The target is an LTXXQ motif family protein from Methylobacter.

Target sequence: MRTSKLATALFLSLFIPIANAEDMAFLLNSTPTERAASQTRFMKTKLNLSQDEVTKIQEINREYAEKIEPVLKGSGISFLKMRDIKAILEQKDDALRSVLTPGQFDVYTNAKDELKQTLQQDLEHRSPL

Starting antibody Fv, with each chain numbered sequentially: VH: QVQLQESGPGLVKPSETLSLTCTVSGFSISSNDWHWVRQAPGKGLEWLGVITSSGRTVYNTPFTSRLTISVDTSKNQFSLKLSSVTAADTAVYYCARNSDDVLDHWGQGTLVTVSS VL: EIVLTQSPDFQSVTPKEKVTITCRASQSVYSFLHWYQQKPDQSPKLLIKHASTLESGIPSRFSGSGSGTDFTLTINSLEAEDAATYYCQQDFSSPVTFGQGTKLEIK

This is the structural model for those sequences.
Amino acid sequence: MRTSKLATALFLSLFIPIANAEDMAFLLNSTPTERAASQTRFMKTKLNLSQDEVTKIQEINREYAEKIEPVLKGSGISFLKMRDIKAILEQKDDALRSVLTPGQFDVYTNAKDELKQTLQQDLEHRSPL
Amino acid sequence: QVQLQESGPGLVKPSETLSLTCTVSGFSISSNDWHWVRQAPGKGLEWLGVITSSGRTVYNTPFTSRLTISVDTSKNQFSLKLSSVTAADTAVYYCARNSDDVLDHWGQGTLVTVSS
Amino acid sequence: EIVLTQSPDFQSVTPKEKVTITCRASQSVYSFLHWYQQKPDQSPKLLIKHASTLESGIPSRFSGSGSGTDFTLTINSLEAEDAATYYCQQDFSSPVTFGQGTKLEIK
């Protein structure tokens, strides 16, 4: 079972609230490196990752932040962007499932609202560009 | 600067296929998404569909069985074919570029009349 | 499908007046709401993107506001060249939809 109703619901909740003008601004002004770093810091603490796990999770977060970047910042119609980002994030969840224990993955999926808030805080309080 | 120009027959018989081409100049067609929109005389704007830079298409629901949008990168053109037309398909047809989630450049539009 | 309802359908206005056109969405489109101007026998022209961002080259007398379901296009001091039909458009959800249009005429 690669994708569940829980994973799909969490994906939509991450992007529908972000679609308003204020939430879009902090994502559009961020880099994939910054987004991946914020996500890795959150997951390290929330999932109590070992250093070996941090290394693997950091690479996954970097890889998928880079895959999302051209869709997030490219030209395109919003509903297609959301559909494409959803597909990429489903692949990311599959990659995370291969590295995280089932218990860690459950904590991750249940913490996605908190991750969204942390990502927003990290990116909104950085130095202006 | 980006310019779009629709071309094709202005008169099509009922039951035949409406075929239009949009020629893009000043910009590479492979870098953006491209839309077709139509406007029946005296009416509002109706979205027909989009073709993405990767060649994927999305069509408005009433048109899914009759509409084909395609791209020819060698000519920097994209096209619309609408089969089995009726008088209800009489409209001005516009092509448009999608950029930053908006339709920022439009062709001049071409009137297509469906008449026996 | 998200229905966009504009108000009014038609308005006859005097130059230099402030004009307000509304667009109401049947569901939230967040800020994915855009405004176009169409003069007679011309193609639509982008005015406002993402509810409130003025497109480059558009006069500053045009402005947009709103989010969610209720949006407003404002022309602060109407000029004769602003006689046109105005459309709102959403691309938050497929299919892309337009409002029915608001026609402005000059008295």

Every structure and outcome here is a computed prediction, untested by experiment.

## Variant 1

Do light-chain D91N and S94I reduce predicted binding?

Result: Yes, they reduce it, so the starting design remains the baseline. There, Asp91 grazes target residues 77–79 and Ser94 rests against target Phe79. The variant cannot be placed reliably, so its contacts offer no explanation.

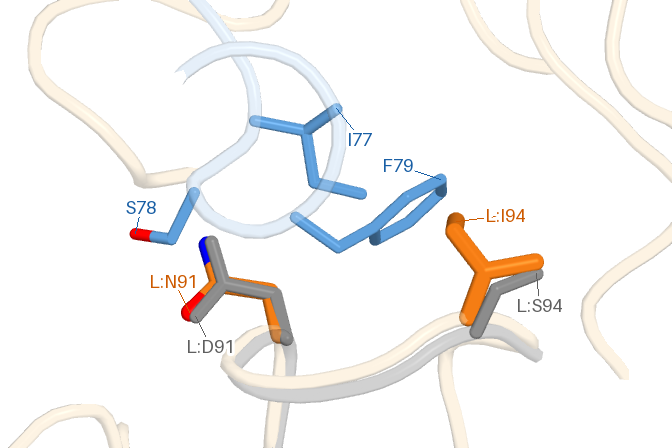
Light-chain D91N and S94I overlaid on the earlier pose near target Ile77, Ser78 and Phe79, with old side chains gray, new ones orange and target residues blue. The close-ups each come from a single predicted structure, whose polar contacts are dashed; the text goes by what most predictions agree on, which may be fewer bonds.

## Variant 2

Do heavy-chain H35F and light-chain F92L cost us any predicted binding?

Result: No, predicted binding improves, and both enter the baseline. Phe35 settles against target Ile77, which His35 only brushed, plausibly a better hydrophobic match. Leu92 gives up Phe92's contact with target Met82, and neither substitution can be credited alone.

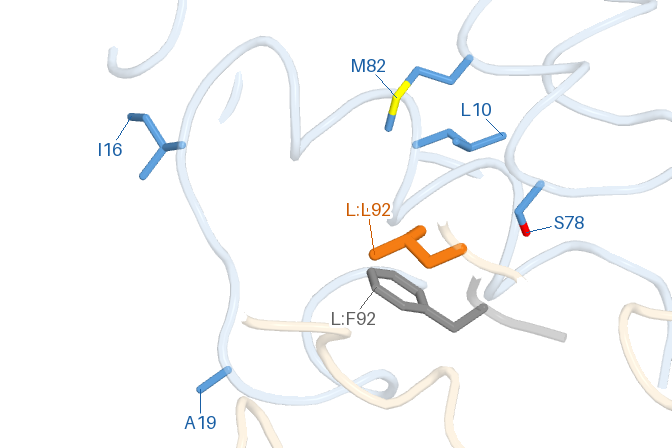
Light-chain F92L near target Ile16, Ala19, Ser78 and Met82.

## Variant 3

Which way does modelled binding move with light-chain D91S and S93F?

Result: Upward, and both are kept. Ser91 fits against target Ile77, perhaps because a small neutral residue suits this nonpolar neighbor better than aspartate. Position 93 still only skims target Phe79. The pose shifts, and heavy-chain Ser31, Asn98 and Asp100 gain hydrogen bonds to target Ser75.

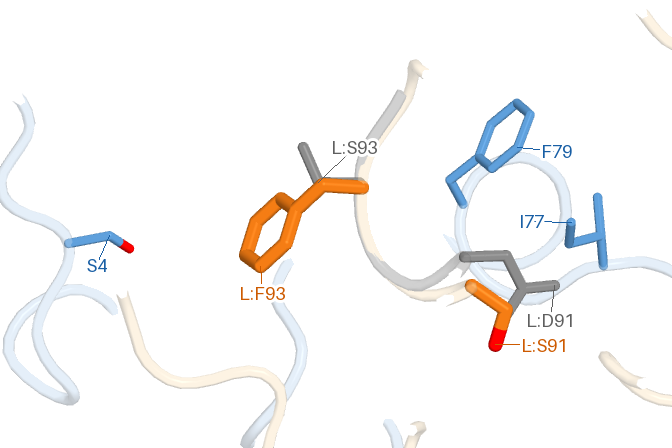
Light-chain D91S and S93F near target Ile77 and Phe79, with the old binder overlaid on the new pose.

## Variant 4

How do you expect heavy-chain F35D and R56N to shift affinity?

Result: Predicted affinity hardly moves, and the baseline stays. Phe35's contact with target Ile77 and Arg56's salt bridge to target Asp84 disappear, as do hydrogen bonds to target Ser75. In a shifted pose, heavy-chain Asp33, Val50 and Asn98 close around Ile77, possibly compensating.

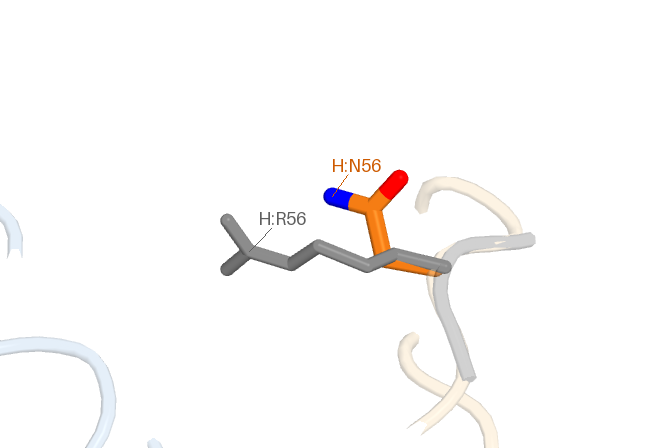
Heavy-chain R56N, with no target residue near enough to draw.

## Variant 5

Do heavy-chain D100N and light-chain F32L reduce predicted binding?

Result: No, it holds, though neither is kept. Asn100 loses the salt bridge to target Lys81 but retains the backbone hydrogen bond with target Ser75, which needs no charge. The smaller Leu32 loosens the contact with target Ser78.

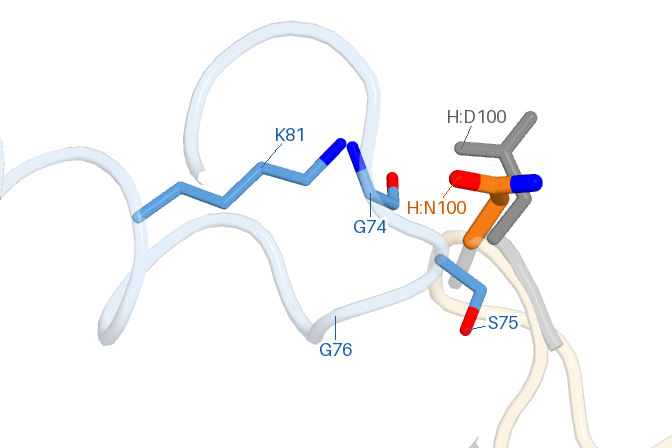
Heavy-chain D100N near target Ser75 and Lys81.

## Variant 6

Do heavy-chain R56T and light-chain S91G cost any modelled binding?

Result: No cost and no clear gain, so the baseline stands. Thr56 drops the salt bridge to target Asp84, while Gly91 trades contact with target Ile77 for a backbone hydrogen bond with target Phe79. That salt bridge again looks dispensable.

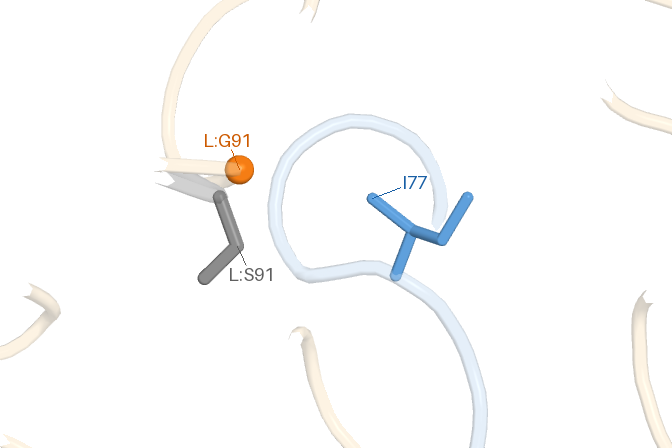
Light-chain S91G beside target Ile77.

## Variant 7

Which direction does predicted binding take with heavy-chain D33T and light-chain S94L?

Result: Downward, and both are discarded. Thr33 touches target Ile77 but loses Asp33's hydrogen bond to its backbone. Leu94 keeps contact with target Phe79 and also reaches Arg83. The pose shifts, perhaps because of the lost bond or the added bulk.

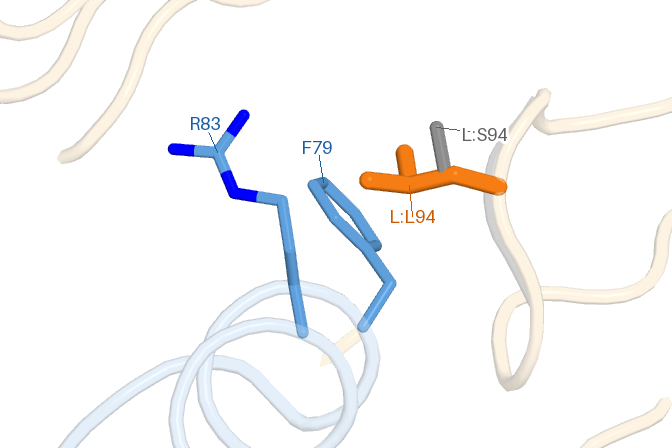
Light-chain S94L near target Phe79 and Arg83.

## Variant 8

Where would you expect heavy-chain D33V and V50F to take affinity?

Result: Predicted affinity drops sharply, so the baseline stays. Val33 loses the bond to target Ile77. Phe50 presses against target Ile77, Phe79 and Leu80, where valine made little contact, but hydrogen bonds to target Ser75 vanish. The added hydrophobic contact apparently cannot replace these polar links.

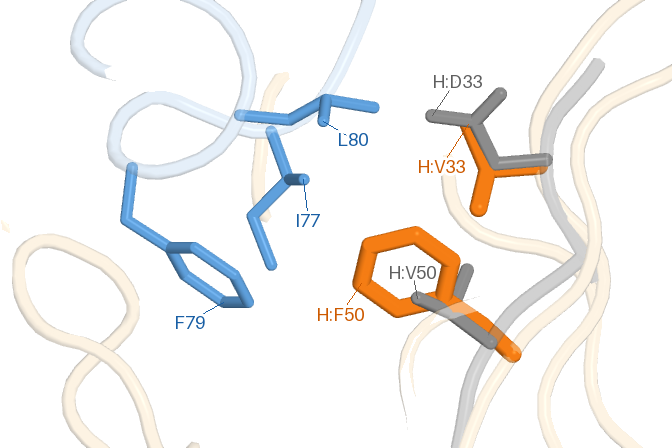
Heavy-chain D33V and V50F near target Ile77, Phe79 and Leu80.

## Variant 9

Do light-chain Y30G and F93K reduce predicted binding?

Result: No, they greatly increase it and join the baseline. Gly30 sheds most of tyrosine's contact with target Ala21 and Glu22, while Lys93 replaces a largely idle phenylalanine and hydrogen-bonds to the backbone of target Ala19. Light-chain Phe32 now meets target Ala21 and Met24, possibly using the freed space, and light-chain Ser91 gains a backbone bond with target Phe79.

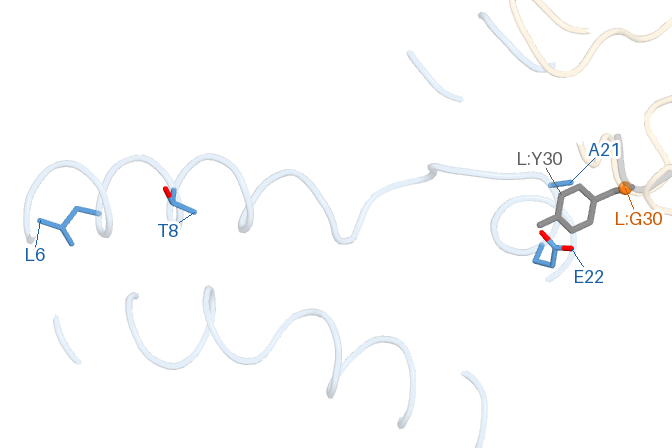
Light-chain Y30G near target Ala21 and Glu22.

## Variant 10

Do heavy-chain S99H and D101L cost us anything?

Result: Yes, much of the predicted binding is lost, and neither is kept. Ser99 only brushed target Ser75, but Asp101 hydrogen-bonded to both the backbone and side chain of target Ser78. Leucine's side chain cannot do that, a plausible cause, although no dependable pose emerges to check it.

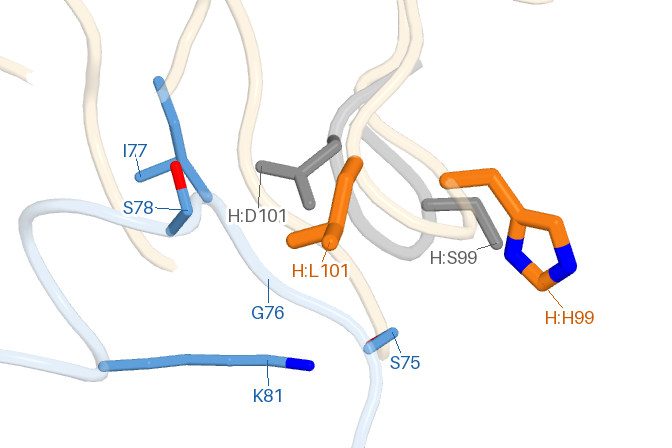
Heavy-chain S99H and D101L near target Ser75, Ser78 and Lys81.

## Variant 11

Which way does modelled binding move with heavy-chain D101T and light-chain G30Y?

Result: Steeply downward, leaving the baseline in place. Threonine removes the carboxylate that held target Ser78, and tyrosine restores bulk beside target Ala21. Either could matter, but the variant's placement is too uncertain to tell.

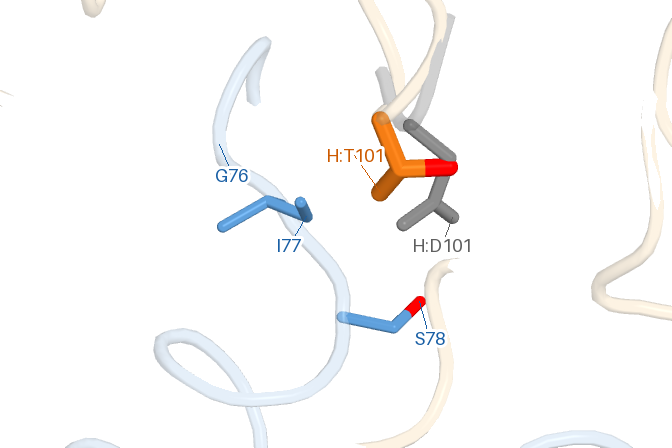
Heavy-chain D101T overlaid on the earlier pose near target Gly76, Ile77 and Ser78.

## Variant 12

How do you expect heavy-chain D101S and light-chain L92F to shift affinity?

Result: Predicted affinity falls, so both are dropped. Ser101 keeps the hydrogen bonds to target Ser78 but no longer sits snugly against it. Phe92 adds target Asn20 to leucine's partners, Ala21 and Met82, while light-chain Lys93 loses its bond to target Ala19, suggesting crowding.

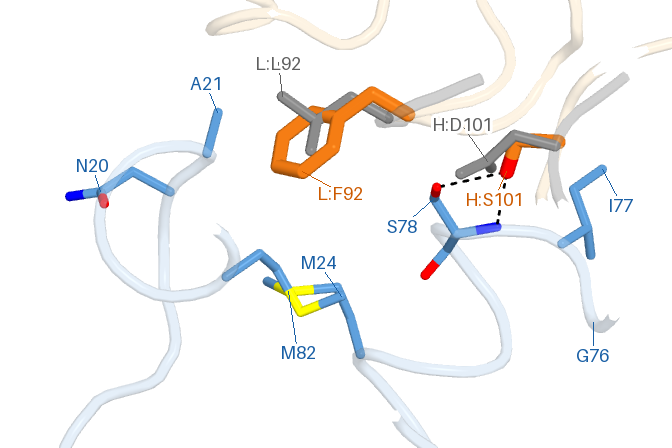
Heavy-chain D101S and light-chain L92F near target Asn20, Ala21, Ser78 and Met82.

## Variant 13

Do heavy-chain D100R and light-chain S91D reduce predicted binding?

Result: Yes, and the baseline stands. Arg100 gains a hydrogen bond to the backbone of target Lys73 but forfeits the salt bridge to target Lys81, which it may repel. Asp91 keeps serine's contacts, though its charge may sit poorly against target Ile77.

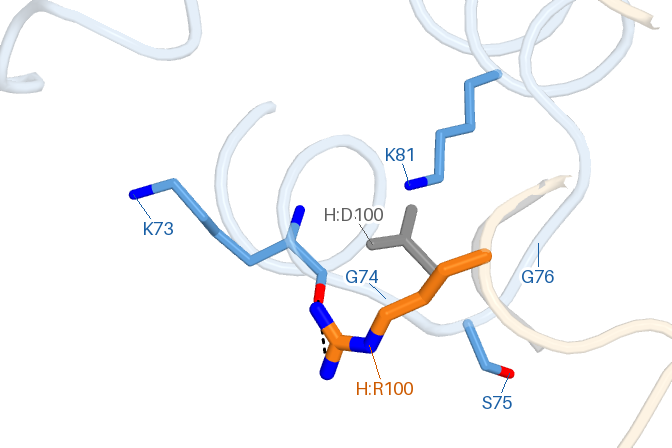
Heavy-chain D100R near target Lys73, Ser75 and Lys81.

## Variant 14

Is there a cost to heavy-chain N98K and D100W?

Result: Yes, a large loss of predicted binding, so neither carries forward. Asn98 and Asp100 both hydrogen-bonded to the backbone of target Ser75. Larger side chains may not fit against this loop, but the variant has no trustworthy pose to confirm it.

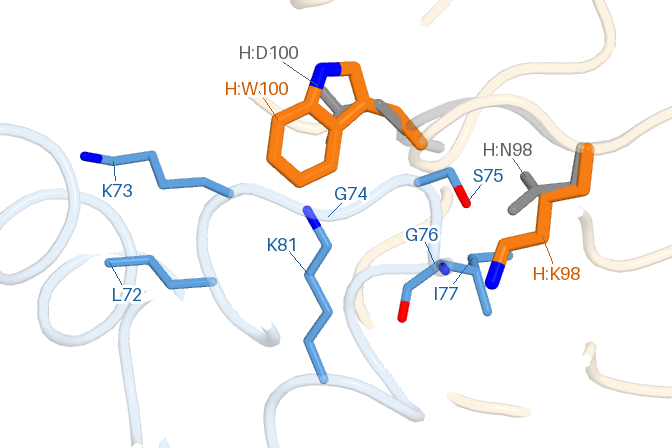
Heavy-chain N98K and D100W overlaid on the earlier pose near target Ser75, Gly76 and Lys81.

## Variant 15

Which direction does modelled binding take with light-chain S91N and S94H?

Result: Downward, and the serines stay. Both new residues preserve the old contacts, with target Ile77 and Phe79, while light-chain Phe32 loses its contact with target Ser78. Extra bulk may disturb the fit, but the contacts explain little.

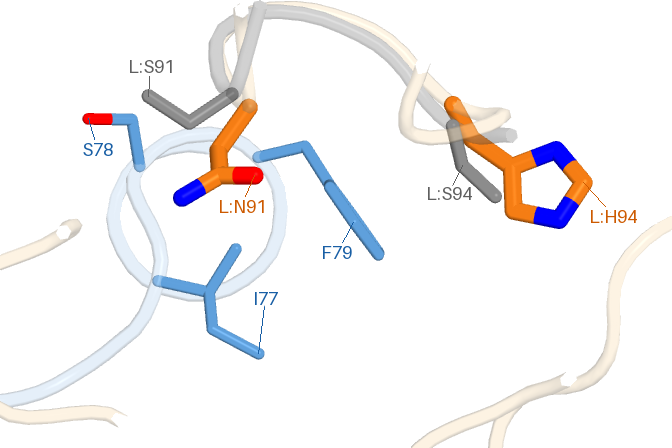
Light-chain S91N and S94H near target Ile77, Ser78 and Phe79.

## Variant 16

Where would you expect heavy-chain S99G and light-chain S28G to take affinity?

Result: Predicted affinity declines, and both are discarded. Position 28 has no stable target contact before or after. Gly99 and heavy-chain Asp101 form backbone bonds with target Gly76, while heavy-chain Asn98 and Asp100 release target Ser75, possibly an unfavorable exchange.

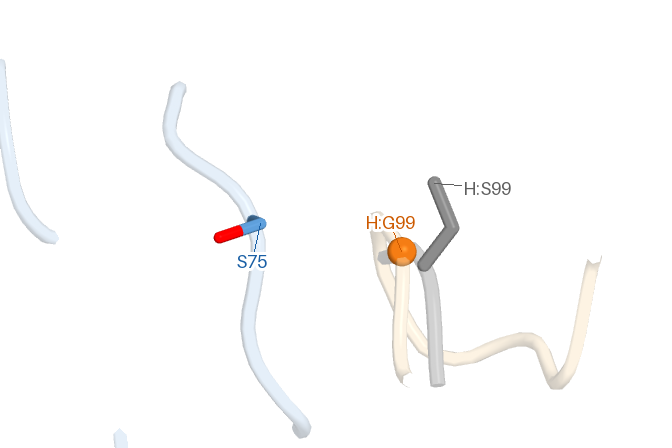
Heavy-chain S99G beside target Ser75.

## Variant 17

Do light-chain S91D and L92F reduce predicted binding?

Result: Yes, severely, so the baseline stays. Both positions keep their contacts and Phe92 adds target Asn20, but light-chain Lys93 and heavy-chain Asn98 lose their bonds to target Ala19 and Ser75, respectively. Each substitution also appeared in a losing pair, in variants 13 and 12, so both may contribute.

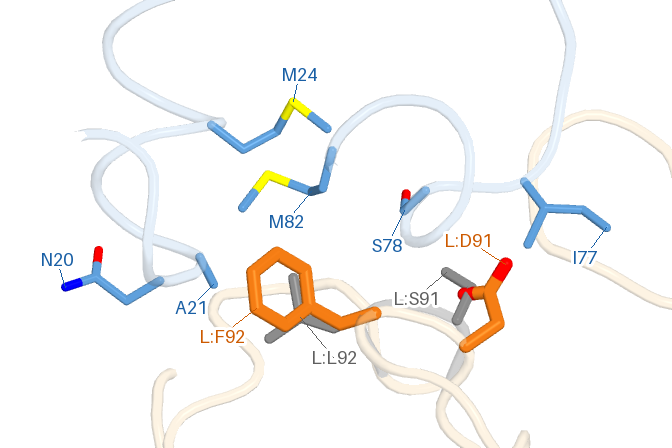
Light-chain S91D and L92F near target Asn20, Ala21, Ile77 and Met82.

## What the predictions favor

The best design is variant 9, predicted to bind far better than the start. It carries heavy-chain H35F and light-chain Y30G, D91S, F92L and S93K.

Final sequence: VH: QVQLQESGPGLVKPSETLSLTCTVSGFSISSNDWFWVRQAPGKGLEWLGVITSSGRTVYNTPFTSRLTISVDTSKNQFSLKLSSVTAADTAVYYCARNSDDVLDHWGQGTLVTVSS VL: EIVLTQSPDFQSVTPKEKVTITCRASQSVGSFLHWYQQKPDQSPKLLIKHASTLESGIPSRFSGSGSGTDFTLTINSLEAEDAATYYCQQSLKSPVTFGQGTKLEIK

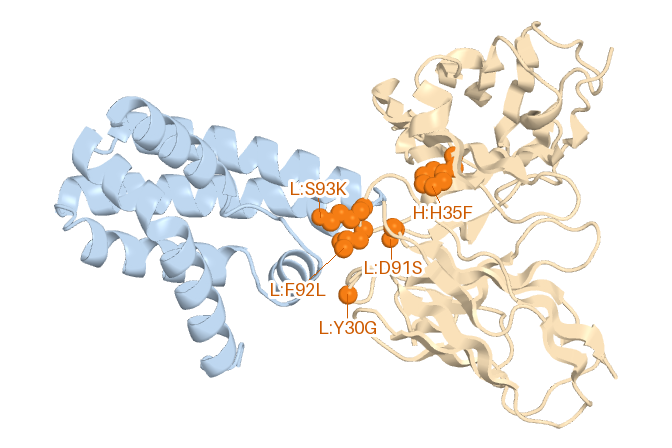
The final complex, with the target pale blue, the binder pale orange and side chains that differ from the start as orange spheres.

Because substitutions came in pairs, preferences at single positions are inferences. The predictions favor short polar side chains along target residues 75–78: heavy-chain Asn98 and Asp100 bonding to Ser75, and heavy-chain Asp101 holding Ser78. Every variant replacing Asp101 fares worse. Salt bridges seem less important, since variants with neutral residues at heavy-chain 56 or with Asn100 hold level.

Nonpolar parts of the target favor hydrophobic partners: heavy-chain Phe35 for Ile77, heavy-chain Trp47 and Val58 plus light-chain Val96 for Phe79, and light-chain Phe32 and Leu92 around Ala21. The light chain does best with small residues at 30, 91 and 94, and a hydrogen bond donor such as lysine at 93.

The predictions discourage aspartate at light-chain 91, phenylalanine at light-chain 92, bulk at light-chain 94 or heavy-chain 98–101, and extra hydrophobic contact that comes at the expense of hydrogen bonds to target Ser75.